Mutating an antibody against the quinol monooxygenase YgiN

The starting design is an antibody Fv that sits on a mostly helical face of YgiN from Actinomycetes.

Target: MTVDRGQWTLLEAQPGKGDVLAEFLRECHGLAASETGTVAWLALRLSETTFGLLATFQGEPARRVHLAGAIPAGIAHAAGELLAGEPDSRPVDILGAT

Starting design: VH: DVQLQESGPGLVKPSQSLSLTCSVTGYSVTSGYFWNWIRQFPGNKLEWMGYIIFFGFTNYNPSLKNRVSITRDTSKNQFFLKLNSVTAEDTARYYCTRINADSSYWGQGTLVTVSA VL: DIVMTQSQKFMSTSVGDRVSITCKASQNSDFIVAWYQQKPGQSPKLLIYSETLRATGVPDRFTGSGSGTDFTLTINNMKSEDLADYFCQQQSPKRITFGAGTKLELK

Predicted structure:
């Protein structure tokens, strides 16, 4: 099966909330690891307050399963307390993965 | 192995509140997933009532308006349903469930009858 | 809010038949569709998730198809143990909605 679908999400923490957001994302790791159709789930800290999430999938059905799951729901609920604005999330095609 | 078990009174009088407990073993209600209450009416129609997510946030079925609340006790690994101002139309089998997109676990369900 | 409509409440069938149960969503949006089987006295059991993927332990005679607003559960080579109620379900982060169900009966 080819890993050919992804979801890219940018998160901007409220001032002073970068470390809290980082810990929140570390807590999401265990749940991401248990998602059968999610091949990789990477939480990236780009700066003190800017974070990226990359999730990768084998096909579109697996991506849709992830998007209906508890991690996106948790981020949406946490946004008012932790994020400076709404998450910027978009589908991406994976052009190559190793 | 994940198991869910509903408990609570089987008979509730009209205008009172229905309160149910879901006891969970084999997985922590704080570790992931959606923790839901779903009821099944006579005639087999299923209605999702709401969830509490592993972070502690809730969403409810808008058709239940402000009558429903879902809470939890993480130290006992339990979550709860409260449904206010019940009528005979709330007579149903009530299930607690852990649902993710690719898996679901259901309790056996508990029958709640609303009768005078 | 999304309404899931199963237009046939009952379907008569015979062992060995190919049976198709349909479900229509009231709008096309960001949700996934699942199918559940429920036998008398039992809790609902997940058969198909994300429109086409079989849950663990589900025989390959059960297949899901569809996209957009129109979804189908197909049972190939119907067996007597497949007599049950079948529900479609949509799931999004905000909501879960069930169809009213289709009861599969012997002719």
């Amino acid at each position: 099966m080819t890993v050919d679908r992804g979801q890219w999400t940018l998160l901007e923490a409220q001032p002073g909330k970068g470390d809290v957001l980082a810990e929140f994302l570390r807590e999401c790791h265990g749940l991401a690891a248990s998602e059968t159709g999610t091949v990789a789930w990477l939480a990236l800290r780009l700066s003190e307050t800017t974070f990226g999430l990359l999730a990768t999938f084998q096909g579109e059905p697996a991506r849709r399963v992830h998007l209906a799951g508890a991690i996106p729901a948790g981020i949406a609920h946490a946004a008012g307390e932790l994020l400076a604005g709404e998450p910027d999330s978009r589908p991406v095609d994976i052009l190559g993965a190793t | 192995d994940v198991q869910l078990q509903e408990s609570g009174p089987g008979l509730v009088k009209p205008s009172q509140s229905l309160s149910l407990t879901c006891s969970v073993t084999g997985y922590s209600v704080t570790s992931g997933y959606f923790w839901n209450w779903i009821r099944q009416f006579p005639g087999n129609k299923l209605e999702w009532m709401g969830y509490i997510i592993f972070f502690g946030f809730t969403n409810y079925n808008p058709s239940l308006k402000n009558r429903v609340s879902i809470t939890r006790d993480t130290s006992k690994n339990q979550f709860f349903l409260k449904l206010n101002s019940v009528t005979a139309e709330d007579t149903a089998r009530y299930y607690c469930t852990r649902i993710n997109a690719d898996s679901s676990y259901w309790g056996q369900g508990t029958l709640v009858t609303v009768s005078a | 809010d999304i309404v899931m409509t199963q237009s046939q409440k009952f379907m008569s069938t015979s062992v060995g038949d190919r049976v198709s149960i349909t479900c229509k969503a009231s709008q096309n949006s960001d949700f996934i569709v699942a199918w559940y089987q429920q036998k008398p006295g039992q809790s609902p059991k997940l058969l198909i998730y994300s429109e086409t993927l079989r849950a663990t332990g589900v025989p390959d005679r059960f297949t899901g198809s569809g996209s957009g607003t129109d979804f189908t559960l197909t049972i190939n080579n119907m067996k007597s143990e497949d007599l049950a109620d079948y529900f479609c379900q949509q799931q999004s982060p905000k909501r879960i909605t069930f169809g009213a169900g289709t009861k599969l009966e012997l002719k």

H: and L: mark the antibody's heavy and light chains, each numbered sequentially; unprefixed residues belong to the target. All structures and binding effects here are computed and would need experimental confirmation.

The heavy chain brings greasy side chains: H:F34 and H:I53 cover A70 and A73, H:F54 meets L31, H:F55 lies against F24, C28 and G74, and H:F57 rests on H77. The light chain follows the helix from P61 to A68, where L:E51 forms a salt bridge with R64. This design is the current lead until a variant beats it.

Where does the H:F34I + H:I53E + H:A101R variant land relative to the current lead?

Prediction: Below it. No reliable pose emerges, so new contacts are unknown. The original residues cover G69, A70, A73 and V65, nonpolar surface that probably suits charged side chains poorly.

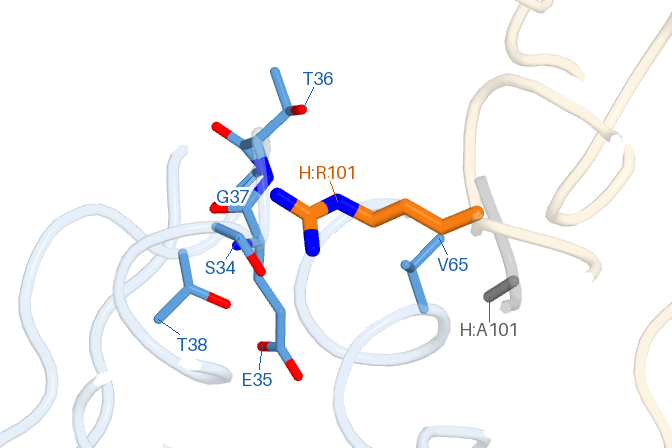
H:A101R near target E35, T36 and V65, laid onto the earlier design's pose, with the old side chain gray, the new orange and the target blue. In every panel, a dashed line is a polar contact in that particular model; some don't hold up in repeat predictions, and the text doesn't count them.

Good or bad for binding: H:D102E + L:Q91E?

Prediction: Neither, and the lead stays. The longer glutamate at H:102 hydrogen-bonds to the side chain and backbone of T36, which aspartate only grazes, while L:91 still just brushes A68. Extra hydrogen bonds need not bring a net gain.

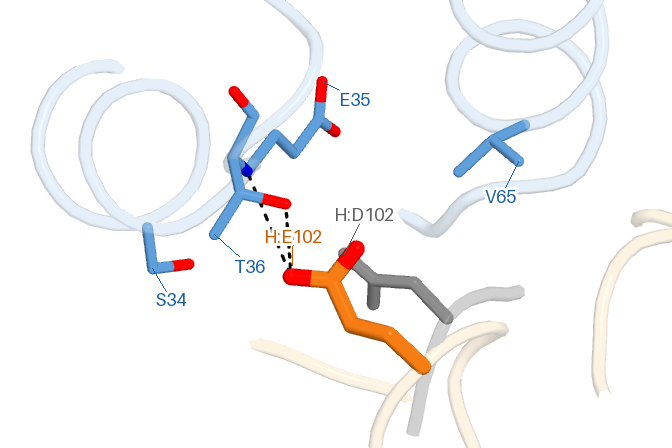
H:D102E beside target S34, E35, T36 and V65.

Would H:F57L + L:E51A + L:S92N make this binder worse or better?

Prediction: Much worse, with no dependable pose. The ring on H77 and the charge paired with R64 both disappear, and either loss could matter. L:S92 starts with little contact, and its mutation cannot be judged separately here.

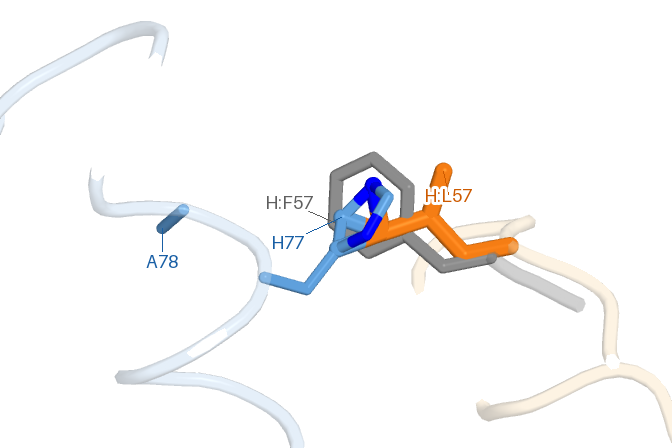
H:F57L beside target H77 and A78.

If H:F57E + L:I32T were made, would you call the result a stronger or weaker binder?

Prediction: Weaker. Its placement is uncertain, but glutamate cannot offer H77 a flat ring, and threonine has less hydrocarbon than isoleucine to lay against R64 and A68.

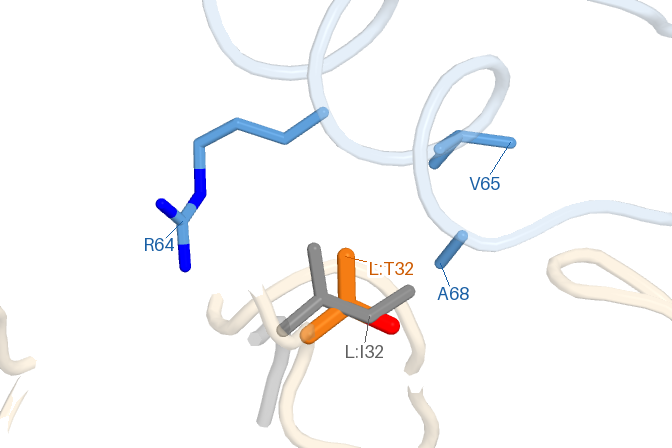
L:I32T beside target R64, V65 and A68.

Where does H:A101M + L:S50Y land relative to the lead?

Prediction: Below it. Small residues, one against V65 and one hydrogen-bonded to the P61 backbone, become bulky. Crowding is plausible, though there is no trustworthy pose to confirm it.

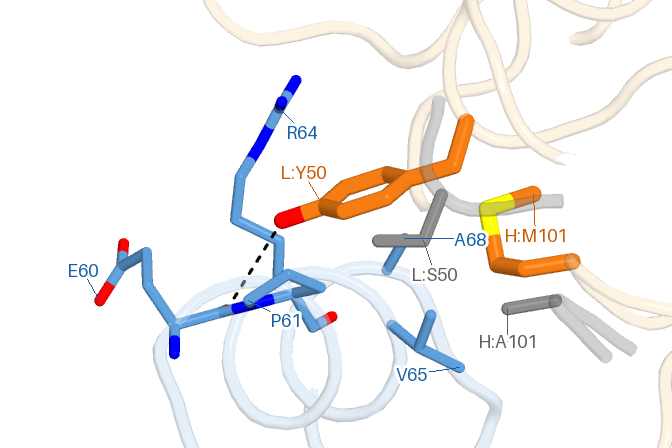
L:S50Y and H:A101M near target P61, R64 and V65.

Is H:D102H + L:I32W good or bad for binding?

Prediction: Very bad, and the docking is unresolved. Tryptophan may be too large for isoleucine's place against R64 and A68. Histidine also removes a negative charge near T36, so the cause is ambiguous.

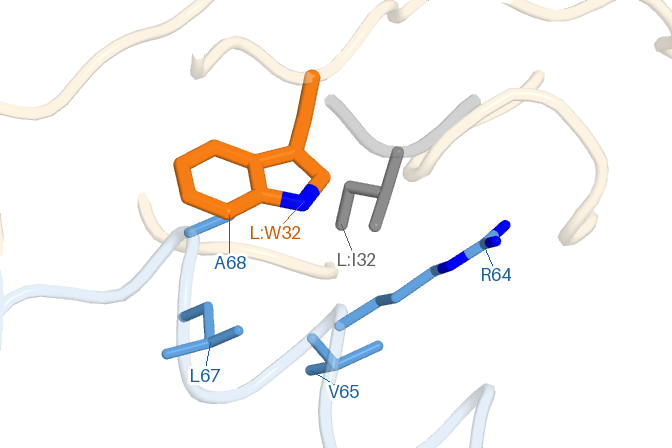
L:I32W beside target R64, V65, L67 and A68.

Hypothetically, would H:I53N + H:F55M worsen or improve binding?

Prediction: Worsen it greatly. No convincing pose remains. Asparagine puts a polar amide where isoleucine covers A70 and A73, a likely cost, while methionine replaces the ring against F24, C28 and G74.

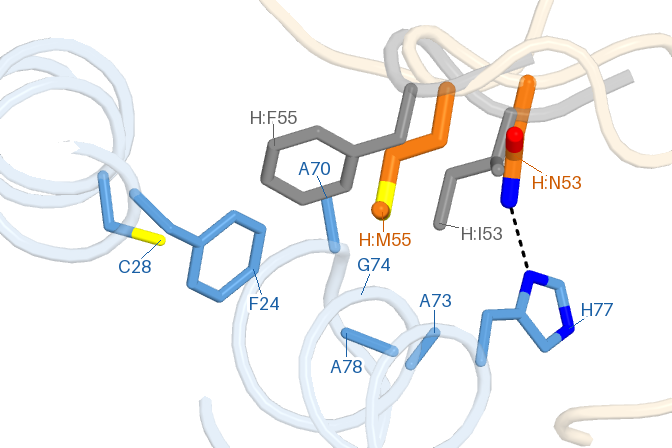
H:F55M and H:I53N near target F24, C28, A70, A73 and G74.

Would L:L53I + L:Q91Y give a stronger or weaker binder?

Prediction: Weaker, with an uncertain pose. The original residues only skim P61 and A68, so their contacts do little to explain the decline.

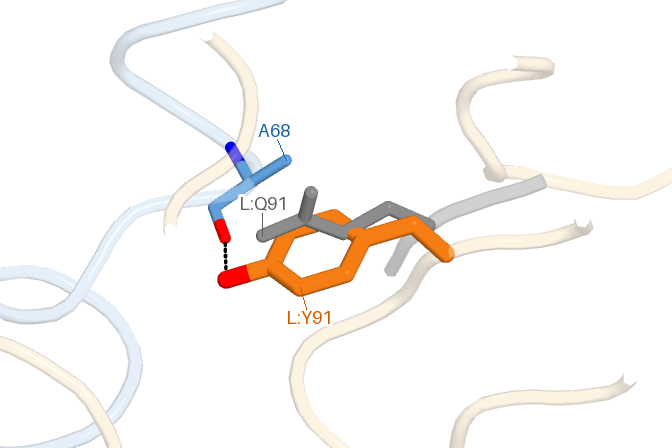
L:Q91Y beside target A68.

Where does H:F55I + H:N100D + L:F31L fall relative to the lead?

Prediction: Below it, without a reliable pose. The ring against F24 goes, and a charge appears near G69 and A70. L:F31 bonds to R64 through its backbone, which leucine could in principle preserve.

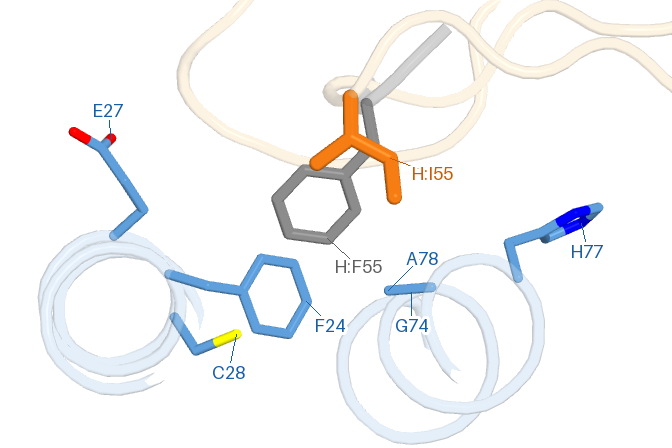
H:F55I beside target F24, E27, C28 and G74.

Good or bad for binding: H:T58L + L:S50K?

Prediction: Very bad. H:T58 hardly reaches H77, but L:S50 hydrogen-bonds to the P61 backbone. A long, positive lysine there may crowd the helix or repel R64; the pose is too uncertain to tell.

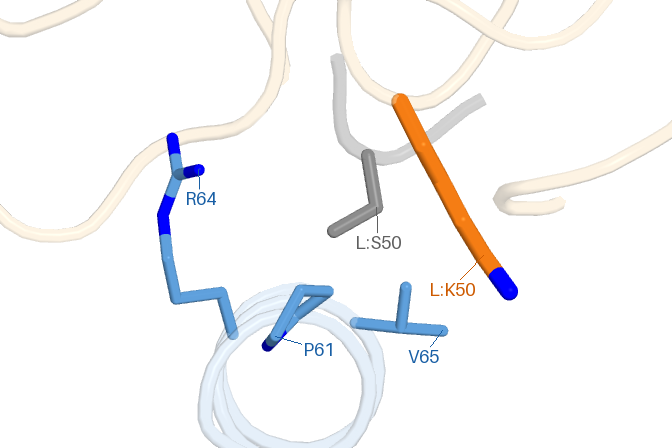
L:S50K beside target P61, R64 and V65.

Would H:I53V + L:F31Y + L:S50N leave the binder worse or better?

Prediction: Worse, and not dependably placed. Even these mild mutations could thin the cover over A70 and A73 or disturb the bonds to R64 and P61. Every replacement of L:S50 so far is larger, though none comes alone.

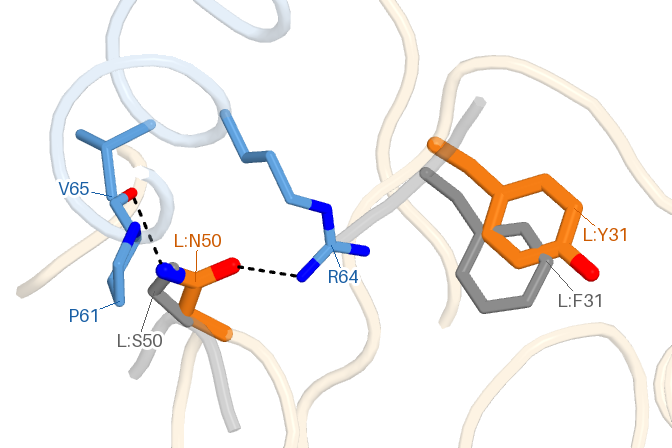
L:S50N and L:F31Y near target P61, R64 and V65.

With H:F57Y + L:P93N, is the binder stronger or weaker?

Prediction: Stronger, and this becomes the current lead. Tyrosine keeps a ring on H77 and also reaches A78. Asparagine retains proline's contacts with A68 and A73 and hydrogen-bonds to the L67 backbone, which proline, lacking a donor, cannot do. Either mutation could account for the gain.

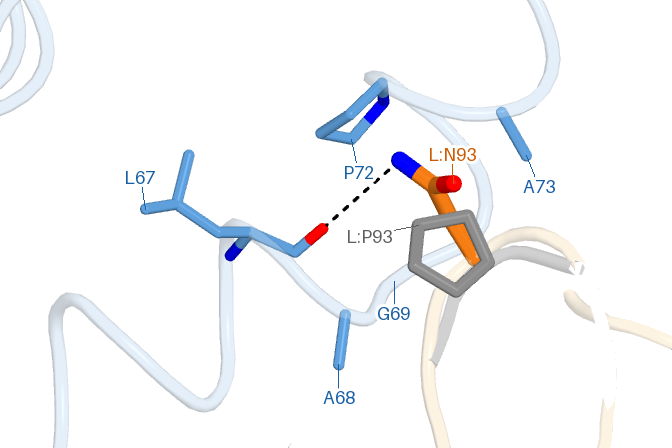
L:P93N beside target L67, A68, P72 and A73.

Where does H:Y57E + L:E51V land relative to this lead?

Prediction: Far below it, with no credible pose. The ring over H77 and A78 and the salt bridge to R64 are removed together. This echoes the variant containing H:F57L + L:E51A and suggests that at least one feature is important.

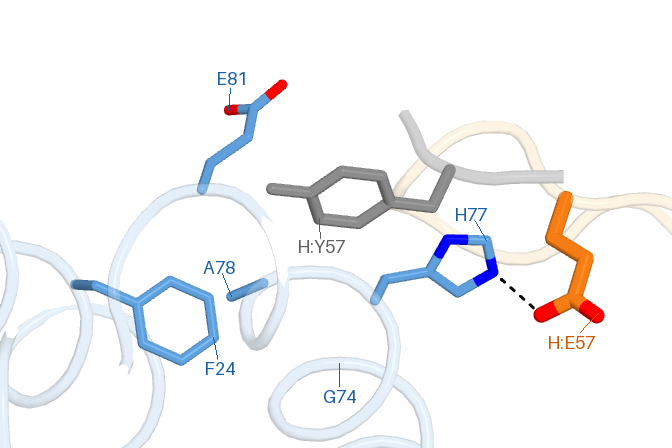
H:Y57E beside target F24, H77, A78 and E81.

Is L:S92N alone good or bad for binding?

Prediction: Very good, and it joins the lead. Asparagine only grazes A68, as serine does, so contacts do not explain the gain; it may steady the light chain's third loop. The same mutation appears in an earlier losing variant, so its companions there, or the different background, probably mask its value.

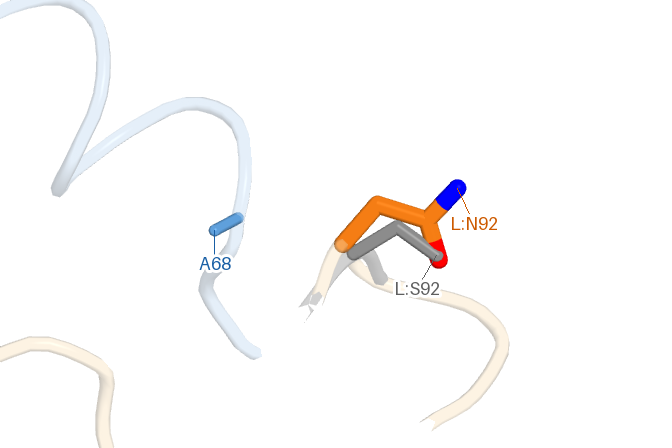
L:S92N beside target A68.

Would H:S31G + L:R95S make the binder worse or better?

Prediction: Better, and both carry forward. H:31 stays marginal to target L31, and L:95 has no lasting target contact either way. The effect looks indirect: H:I53 settles onto A70 and A73 and H:F54 onto F24, while H:Y33 leaves L31 and H:F55 leaves C28.

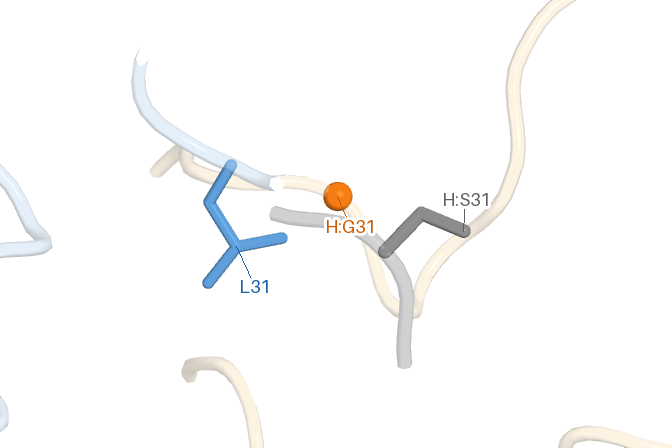
H:S31G beside target L31.

If H:Y33G + H:F55Q + H:A101G were made, would binding be stronger or weaker?

Prediction: Stronger, giving a new lead. Glutamine keeps the contact with F24 and hydrogen-bonds to E27, which the phenylalanine, methionine and isoleucine side chains cannot do. H:Y33 has little contact left to lose, and H:G101 eases away from V65.

The glycines may let the loops resettle: H:N100 now hydrogen-bonds to S34, H:F54 trades A70 and I71 for E27, and H:D102 releases V65. The gain belongs to the combination.

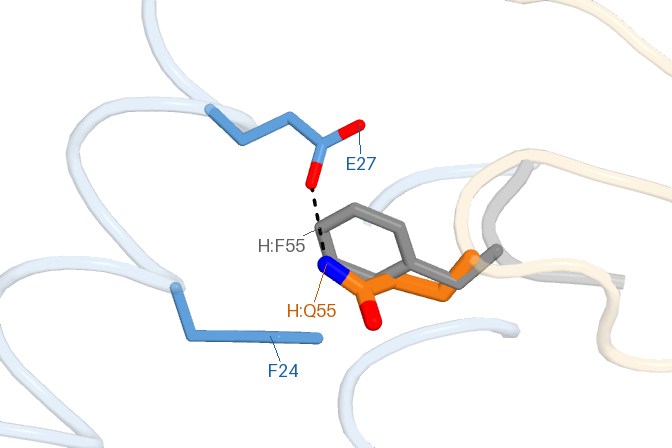
H:F55Q beside target F24 and E27.

Where does H:Y57D + H:N59L land relative to the current lead?

Prediction: Below it. Tyrosine by now spans F24, G74, H77 and A78, whereas the short aspartate keeps only H77. H:59 remains peripheral, so the missing ring is the likelier cause. H:I53 also slips off A70, and L:N93 off A68.

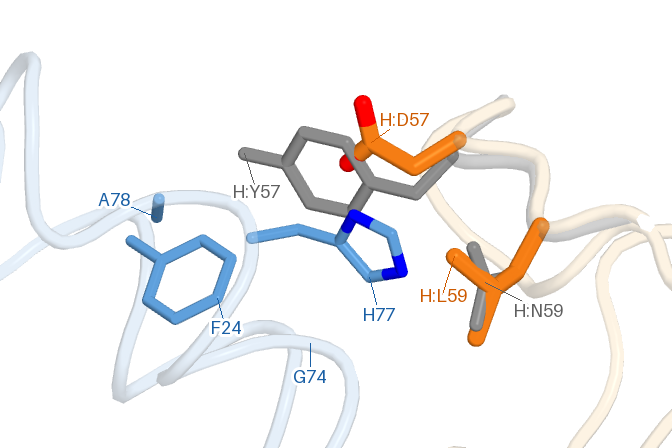
H:Y57D and H:N59L near target F24, G74, H77 and A78.

Good or bad for binding: H:F54Y + H:N100R + H:G101I?

Prediction: Very bad. The ring at H:54 trades F24 and E27 for A70 and I71, and arginine bonds to the backbone of S34 but loses its side chain. Isoleucine gains contact with V65 and A68, yet H:Y57 loses F24 and G74 and H:I53 loses A70. The added bulk seems to displace the neighboring contacts.

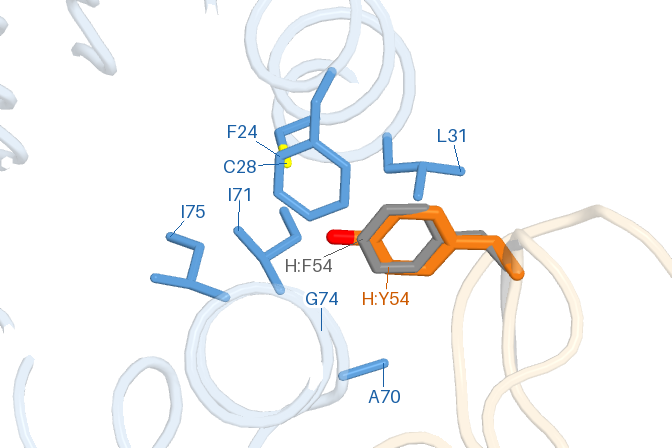
H:F54Y among target F24, C28, L31, A70, I71 and G74.

The best design overall carries H:S31G + H:Y33G + H:F55Q + H:F57Y + H:A101G + L:S92N + L:P93N + L:R95S. It has a confidently modelled interface and is predicted to bind far better than the start.

Final design: VH: DVQLQESGPGLVKPSQSLSLTCSVTGYSVTGGGFWNWIRQFPGNKLEWMGYIIFQGYTNYNPSLKNRVSITRDTSKNQFFLKLNSVTAEDTARYYCTRINGDSSYWGQGTLVTVSA VL: DIVMTQSQKFMSTSVGDRVSITCKASQNSDFIVAWYQQKPGQSPKLLIYSETLRATGVPDRFTGSGSGTDFTLTINNMKSEDLADYFCQQQNNKSITFGAGTKLELK

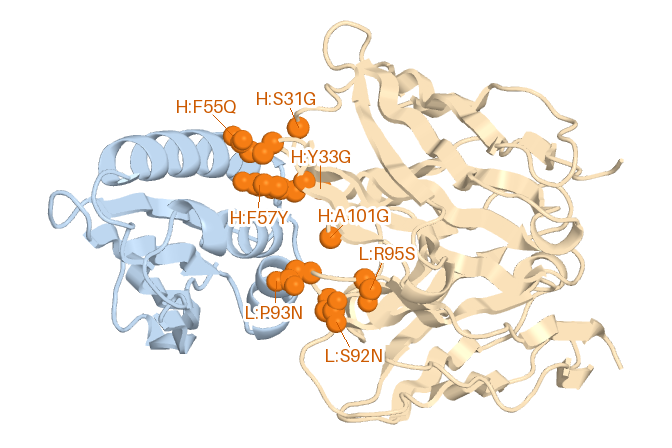
The final complex, with the target pale blue, the binder pale orange and the mutated side chains as orange spheres.

The predictions favor nonpolar cover for the target's helices: H:F34 and H:I53 over A70 and A73, H:F54 against F24, C28 and L31, an aromatic H:Y57 across H77 and A78, and L:I32 against R64, V65 and A68. Around these they favor well-matched polar partners: H:Q55 for E27, H:N100 for S34, an acid at H:102 for T36, a small L:S50 for the P61 backbone and L:E51 for R64. Asparagine suits L:92 and L:93, though only L:S92N is shown to help on its own.

They argue against losing the ring at H:57 or the acid at L:51, making H:53 polar, and adding bulk at H:101, L:32 or L:50. Each of these warnings is an inference from mutations made together.